Side-chain recognition between a minibinder and the glucose-specific IIA component

Target, the glucose-specific IIA component of the PTS system from Bacillaceae: MFKSLFKKENKSITITAPFNGKAVSIEEVPDQVFSEKMMGDGMAIIPSDGSLVSPIDGEVVDVFPTKHAITLRSKEGAEILIHMGLETVNLKGEGFDIGITGGDKIRKGDSLAKFDIEKVKELGYQVITPIVLLNGDDFDIQQRMSNEKTVNHKDVIMEIRKKA

Starting binder, a three-helix protein of 68 residues: MTKREKEEMAERAKEVLLERLEEAGVKDEEAREEIKEEMEEAYEALAEGNNRLFHIKAEEVRYLKSLR

Here is the predicted structure of the unmutated complex.
């Protein structure tokens, strides 16, 4: 076998859907900070239920004090922001039940939080959830799921690779 | 992103966040100045490519506006 013909390549990091729901392009998010990619490239999920699970193997970096936003870091160093709903910092923790804290180790499918999407909608907030690659200087999104696809926790929505 | 591209994104973020401040109608001059100071930290973070810090600062600005 000609092993010299198979060069070692950067391994891709698969990001699975952290909510069951509908995957959409980040440009569809009705918030310019997300849709214009000010925090980085990504996708969003419109959740069908409020069970948030880890999209990666790695660790929890931080949970924002108002519990609506979580930053994760993969084993490879990719930093992923999950921002539950829009303007939901203003709920001051209402609607969020967080089961993790900074420093926790996580694997794909581990429960992270419960997002009370019915209550959040009732309070007048959108529940569309951006999933953002924060460190685009170090990692690229190589592939992403087609816009408006129905997904569950097992579906890969993005593939990310470390930059050379 | 190149340094120039990050600086251009920071200028764009400034436009968007200032528009949001004006739309929010915060009239207290001291409150407006405090919010603008936090916004400057957000733009600085973005220009340096620190998107995580930008997120934190942008969320703090939004929270301050909610307190009026």
């Amino acid at each position: 076998m000609f092993k010299s013909l198979f060069k070692k390549e950067n391994k891709s990091i698969t990001i699975t859907a952290p909510f069951n729901g509908k995957a959409v392009s980040i440009e569809e998010v009705p918030d310019q900070v997300f849709s214009e990619k000010m925090m980085g490239d990504g996708m969003a999920i419109i959740p069908s239920d409020g069970s948030l699970v880890s999209p990666i193997d790695g660790e929890v970096v931080d949970v924002f004090p108002t519990k609506h936003a979580i930053t994760l870091r993969s084993k490879e160093g990719a930093e992923i922001l999950i921002h539950m709903g829009l303007e939901t910092v203003n709920l001051k923790g209402e609607g969020f039940d967080i089961g993790i804290t900074g420093g926790d180790k996580i694997r794909k499918g581990d429960s992270l939080a419960k997002f009370d999407i019915e209550k959040v909608k009732e309070l007048g907030y959108q529940v569309i959830t951006p999933i953002v690659l924060l460190n685009g200087d170090d990692f690229d999104i190589q592939q992403r799921m087609s816009n408006e696809k129905t997904v569950n926790h097992k579906d890969v929505i993005m593939e990310i690779r470390k930059k050379a | 992103m190149t340094k120039r591209e990050k600086e251009e994104m920071a200028e764009r973020a400034k436009e968007v966040l200032l528009e949001r401040l004006e739309e929010a109608g915060v009239k207290d001059e001291e409150a407006r100045e405090e919010i603008k100071e936090e916004m400057e930290e957000a733009y600085e973070a973005l220009a340096e490519g620190n998107n995580r810090l930008f997120h934190i600062k942008a969320e703090e600005v939004r929270y301050l506006k909610s307190l009026r």

The target's site combined a nonpolar patch around Val33, Met38 and Met39 with a region containing Phe64, His68 and His83. It also included the acidic residues Asp31, Glu36 and Asp137. The binder met this surface mainly through its first and third helices.

All structures and binding effects described here were computed, and only experiments could confirm them. Each trial made substitutions in the baseline, the best binder up to that point, and was judged against it.

Trial 1. The binder received threonine in place of Arg12, in helix 1, and glutamine in place of Ser66, in helix 3. Arg12 had formed a salt bridge with target Glu36 and rested against target Met38, while Ser66 had touched target Asn90. The variant showed a large loss of predicted affinity. No reliable bound arrangement emerged. Removal of the salt bridge was a plausible cause, although the two effects could not be separated.

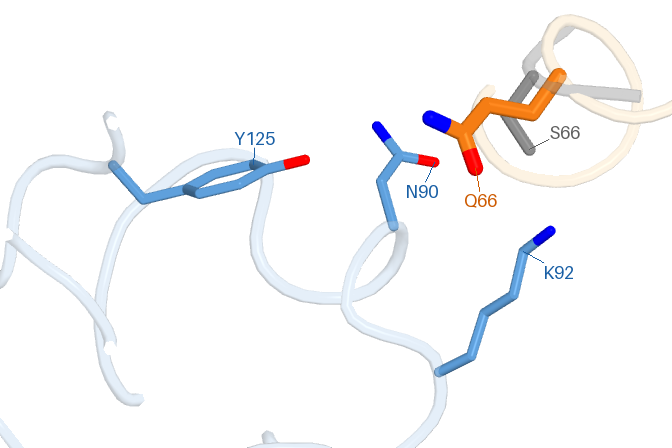
Glutamine in place of Ser66 near target Asn90, Lys92 and Tyr125, with the old side chain gray, the new one orange and target residues blue. Dashes in these pictures mark polar contacts in a single prediction; the text counts only contacts that most of the models share.

Trial 2. Threonine in place of Arg12 was paired with tyrosine in place of His55, a helix 3 residue that had lain against target Met39 and Leu81. With these swapped in, the binder ended up far weaker in the prediction. Its position on the target was uncertain. Suspicion fell on the threonine shared with trial 1, but the larger ring at position 55 might also have fitted poorly.

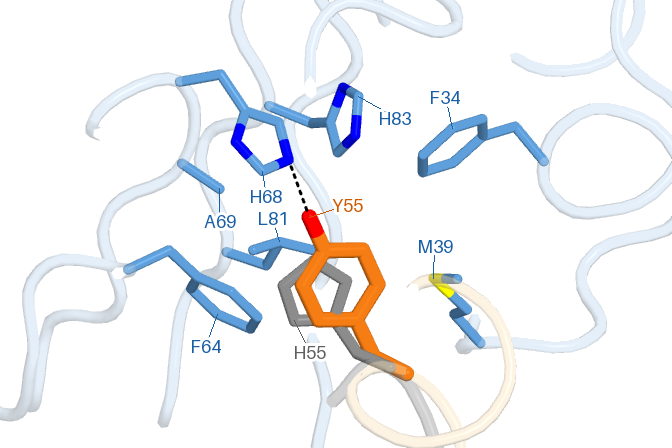
Tyrosine in place of His55, with target residues including Met39, Phe64 and Leu81.

Trial 3. Helix 3 took glutamate in place of Leu53, which had no persistent target contact, and methionine in place of Glu59, which had touched target Phe64 and hydrogen-bonded to target His68 and His83. So engineered, the binder was predicted to be an essentially unchanged partner, and the baseline stood. Met59 lay against target Phe64 and Val89, and binder Arg20 gained a salt bridge to target Glu87. These contacts may have offset the lost hydrogen bonds.

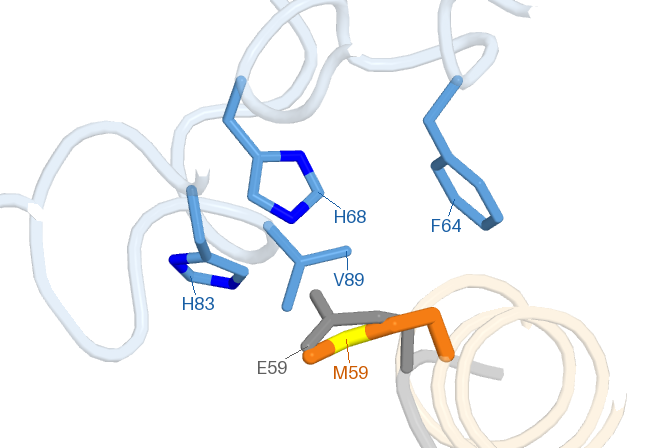
Methionine in place of Glu59, with target Phe64, His68, His83 and Val89.

Trial 4. Lysine was introduced in place of both Arg12, the partner of target Glu36, and Glu59, the partner of the two target histidines. Predicted binding dropped steeply. The complex could not be modelled with confidence. Position 12 kept its charge while position 59 reversed it and could no longer accept hydrogen bonds, making the latter the likelier, though unproven, cause.

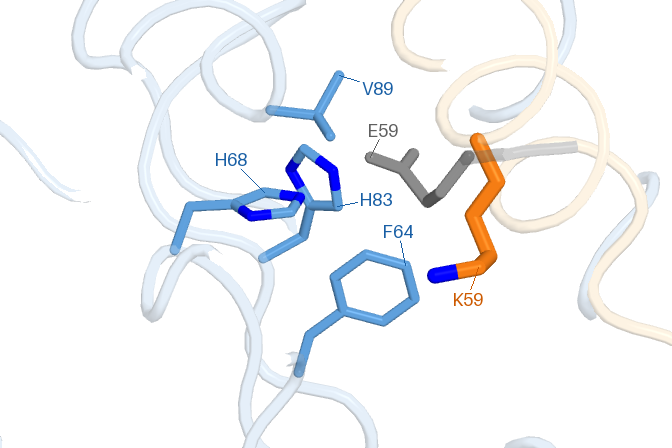
Lysine in place of Glu59, superimposed on the baseline complex beside target Phe64, His68, His83 and Val89.

Trial 5. Isoleucine was put in place of the binder's own Met39, a helix 2 residue without lasting target contact. The substitution was computed to be favorable, and the variant became the baseline. Ile39 also stayed off the target, while binder Ser66 gained a hydrogen bond to target Asn90. An adjustment in packing between the helices was possible, but no direct contact explained the gain.

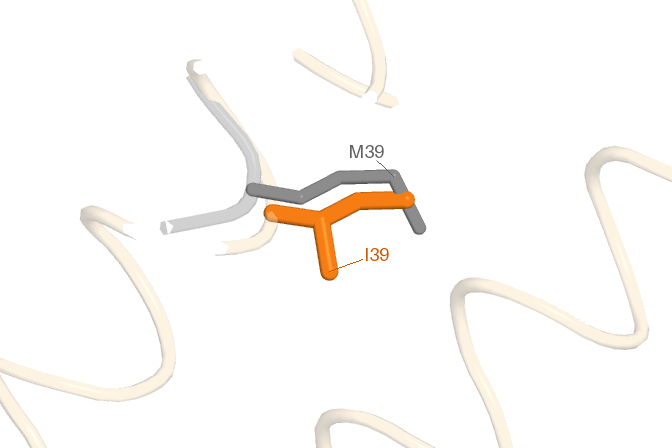
Isoleucine in place of binder Met39, with no target residue near enough to be drawn.

Trial 6. Tryptophan in place of Leu46, in helix 2, accompanied serine in place of Asn51, in helix 3. Leu46 had touched target Met38, and Asn51 had hydrogen-bonded to the backbone of target Met39 and Leu134. The pair rendered the modelled binder far less sticky. No dependable binding geometry was found. Tryptophan may have crowded the site, or serine may have been too short to reach the target backbone.

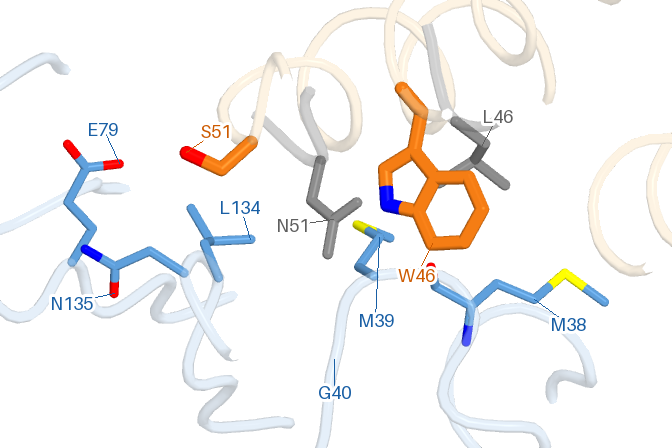
Tryptophan in place of Leu46 and serine in place of Asn51, superimposed on the baseline complex near target Met38, Met39 and Leu134.

Trial 7. Helix 1 took glutamate in place of Ala13, whose methyl group had sat against target Met38. The result was a large loss of predicted affinity. Glu13 still touched that methionine but brought its negative charge close to target Glu36. Binder Arg12 lost its salt bridge, and binder Val16 lost contact with target Gln32. Both repulsion and added bulk probably contributed.

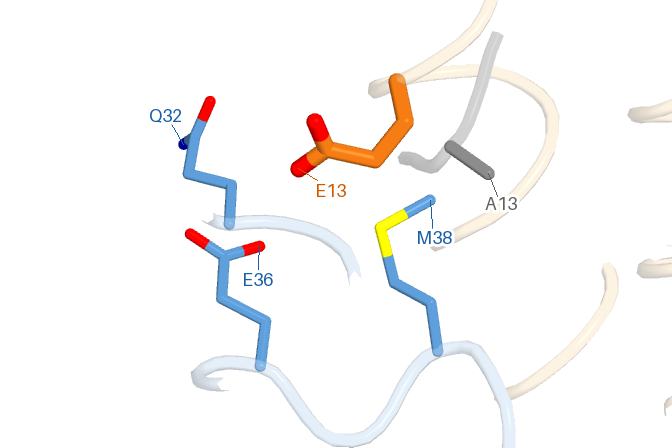
Glutamate in place of Ala13, with target Gln32, Glu36 and Met38.

Trial 8. The binder received alanine in place of Val16, which had touched target Gln32 and Met38, and phenylalanine in place of Ile56, which had touched target Phe64. It ended up a weaker binder by prediction. Ala16 only grazed target Gln32, whereas Phe56 kept the contact with target Phe64. Lost packing in helix 1 offered one explanation, but contacts also shifted near the end of helix 3, and neither substitution was tested alone.

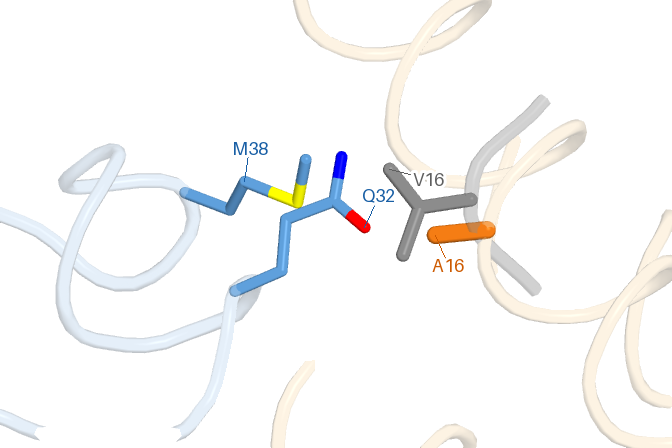
Alanine in place of Val16, with target Gln32 and Met38.

Trial 9. Histidine in place of Met1, whose backbone had hydrogen-bonded to target Asp137, was combined with leucine in place of Arg12, which had paired with target Glu36. The target was predicted to find this a looser partner. His1 retained the backbone bond, and Leu12 lay against target Glu36 and Met38. Nonpolar contact seemed a poor replacement for the charge pair, although an effect of His1 could not be excluded.

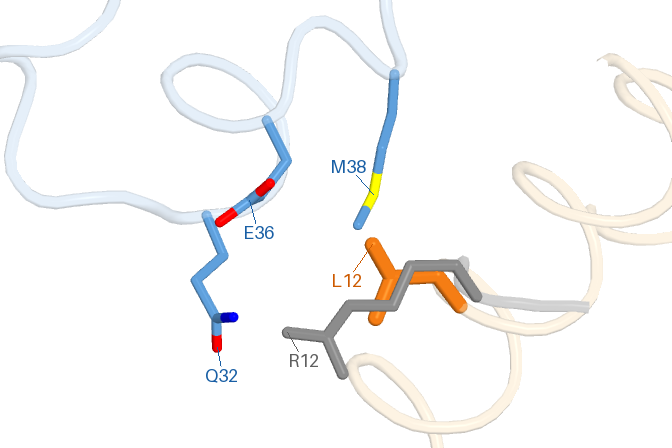
Leucine in place of Arg12, with target Gln32, Glu36 and Met38.

Trial 10. Tyrosine was put in place of Ala13, the small neighbor of target Met38. Computed binding fell sharply. Tyr13 touched the methionine, but binder Val16 lost its contacts with both target Gln32 and Met38. The ring probably held helix 1 away from the surface, suggesting that bulk was harmful here even without a charge.

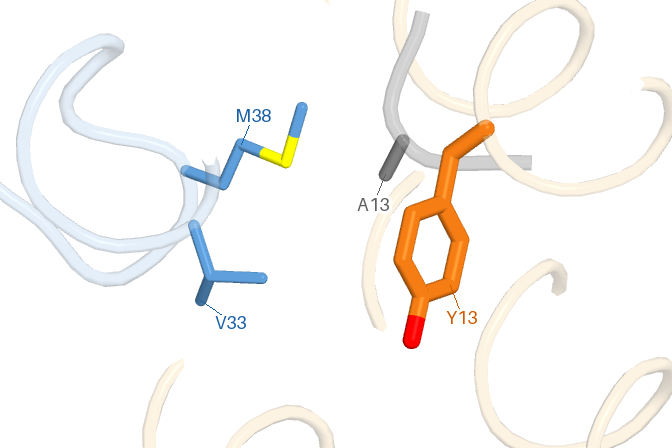
Tyrosine in place of Ala13, with target Val33 and Met38.

Trial 11. Leucine was put in place of Glu59, which had hydrogen-bonded to target His68 and His83. The substitution was strongly unfavorable in the prediction. Leu59 rested against target Phe64 and His83 but could form neither bond. Since methionine had been tolerated in trial 3, albeit with a second substitution, branched leucine may have been less able than that flexible chain to compensate through packing.

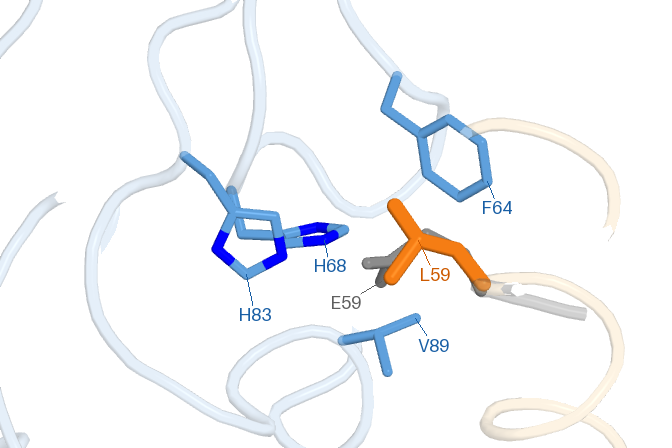
Leucine in place of Glu59, with target Phe64, His68, His83 and Val89.

Trial 12. Glycine in place of Glu59 removed the side chain that had reached target Phe64 and the histidines. This left the modelled binder much less sticky. Gly59 scarcely reached target Val89, and binder Arg62 lost a salt bridge to target Glu87. The likely cause was the loss of packing and hydrogen bonds together, perhaps compounded by glycine's tendency to destabilize helices.

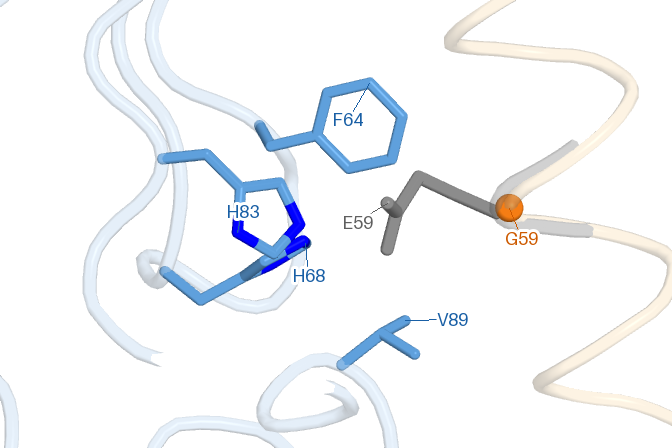
Glycine in place of Glu59, with target Phe64, His68, His83 and Val89.

Trial 13. The binder took leucine in place of Ala13, beside target Met38, and valine in place of Arg52, which had leaned on target Leu134. A large loss of predicted affinity followed. Leu13 touched target Val33 and Met38, and Val52 touched target Val61 and Glu79, but binder Val16, Leu46 and Asn51 each lost an interaction. Crowding at position 13 would fit the earlier trials, though Val52 may have shared responsibility.

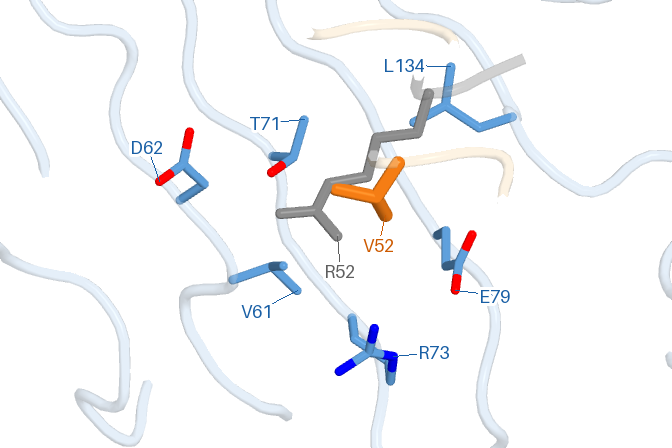
Valine in place of Arg52, with target residues including Val61, Arg73, Glu79 and Leu134.

Trial 14. Tyrosine was put in place of Leu67, which had only brushed target Lys92 from the end of helix 3. The variant was predicted to bind much like the baseline and was not retained. Tyr67 found no stable contact, and binder Ser66 lost its hydrogen bond to target Asn90. Neither position 67 nor that bond appeared to contribute much.

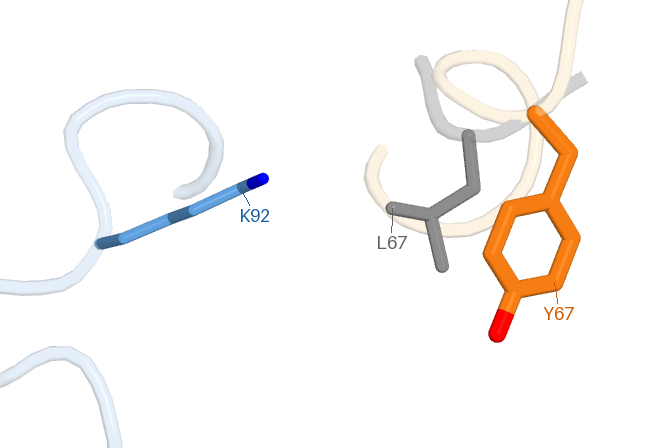
Tyrosine in place of Leu67, with target Lys92.

Trial 15. Helix 3 received alanine in place of both Val61 and Arg62. The valine had made no sustained target contact, whereas the arginine had formed salt bridges with target Asp31 and Glu87 and touched target Val89. So engineered, the binder was predicted to be a tighter partner, and it became the baseline. Ala61 stayed off the target, and Ala62 only skimmed target Val89 and Asn90. Some contacts elsewhere lapsed, but binder Arg12, Glu60 and Tyr63 gained contacts with target Met38, Phe64 and Thr66, respectively. The alanines may have stabilized the helix or let it settle differently, though neither could be credited alone.

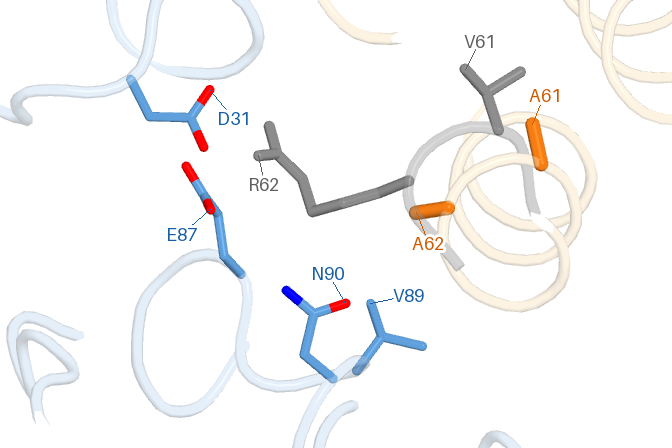
Alanine in place of binder Val61 and Arg62, with target Asp31, Glu87, Val89 and Asn90.

Trial 16. Helix 1 took valine in place of Leu17, which had made only glancing contact with target Val33. Predicted binding dropped steeply. Val17 had no regular target contact, a change too small to explain the result. The shorter, beta-branched side chain may have disturbed the binder's own helix or core.

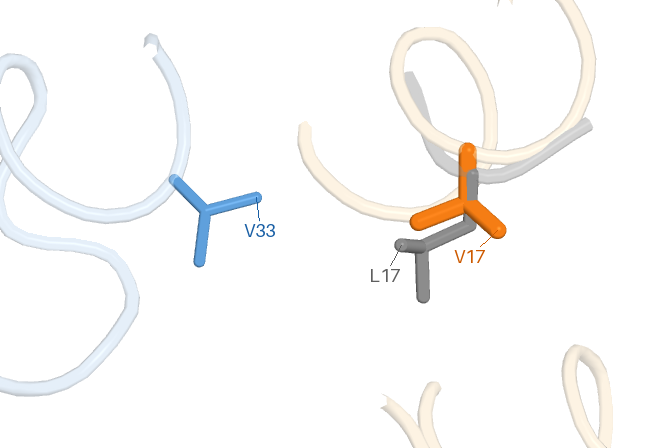
Valine in place of Leu17, with target Val33.

The best design was that of trial 15, carrying isoleucine in place of binder Met39 and alanine in place of binder Val61 and Arg62. Its interface was modelled with confidence, and its predicted binding was far better than that of the starting design.

Final binder: MTKREKEEMAERAKEVLLERLEEAGVKDEEAREEIKEEIEEAYEALAEGNNRLFHIKAEEAAYLKSLR

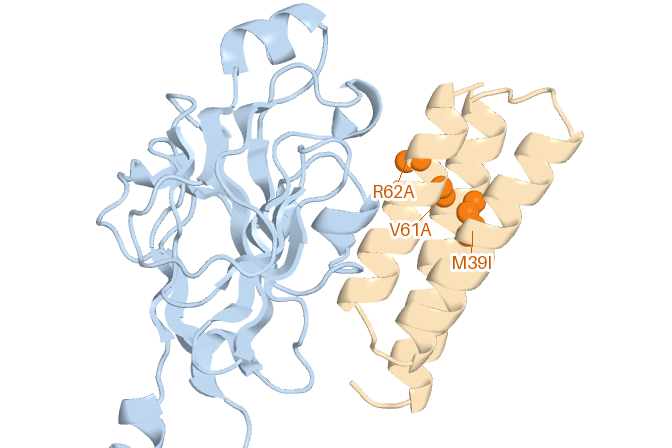
The whole final complex, with the target pale blue, the binder pale orange and side chains that differ from the start as orange spheres.

Overall, the predictions favored a binder that surrounded target Met38 with nonpolar side chains, supplied by Met9, Ala13, Val16, Leu46 and Phe54, with position 13 kept small. Along helix 1, the positive charges of Lys6, Arg12 and Arg20 paired with target Asp137, Glu36 and Asp31, respectively. In helix 3, Asn51 hydrogen-bonded to the target backbone, while the rings of His55 and Tyr63 added packing. Position 59 was well served by glutamate facing the target histidines, with methionine a possible alternative.

The predictions disfavored bulk or negative charge at binder position 13, leucine or glycine at 59, and valine at 17. Every variant lacking Arg12 also fared worse, although each carried a second substitution. They favored isoleucine at binder position 39 and the alanine pair at 61 and 62, suggesting that residues with little target contact mattered and that not every salt bridge was worth keeping.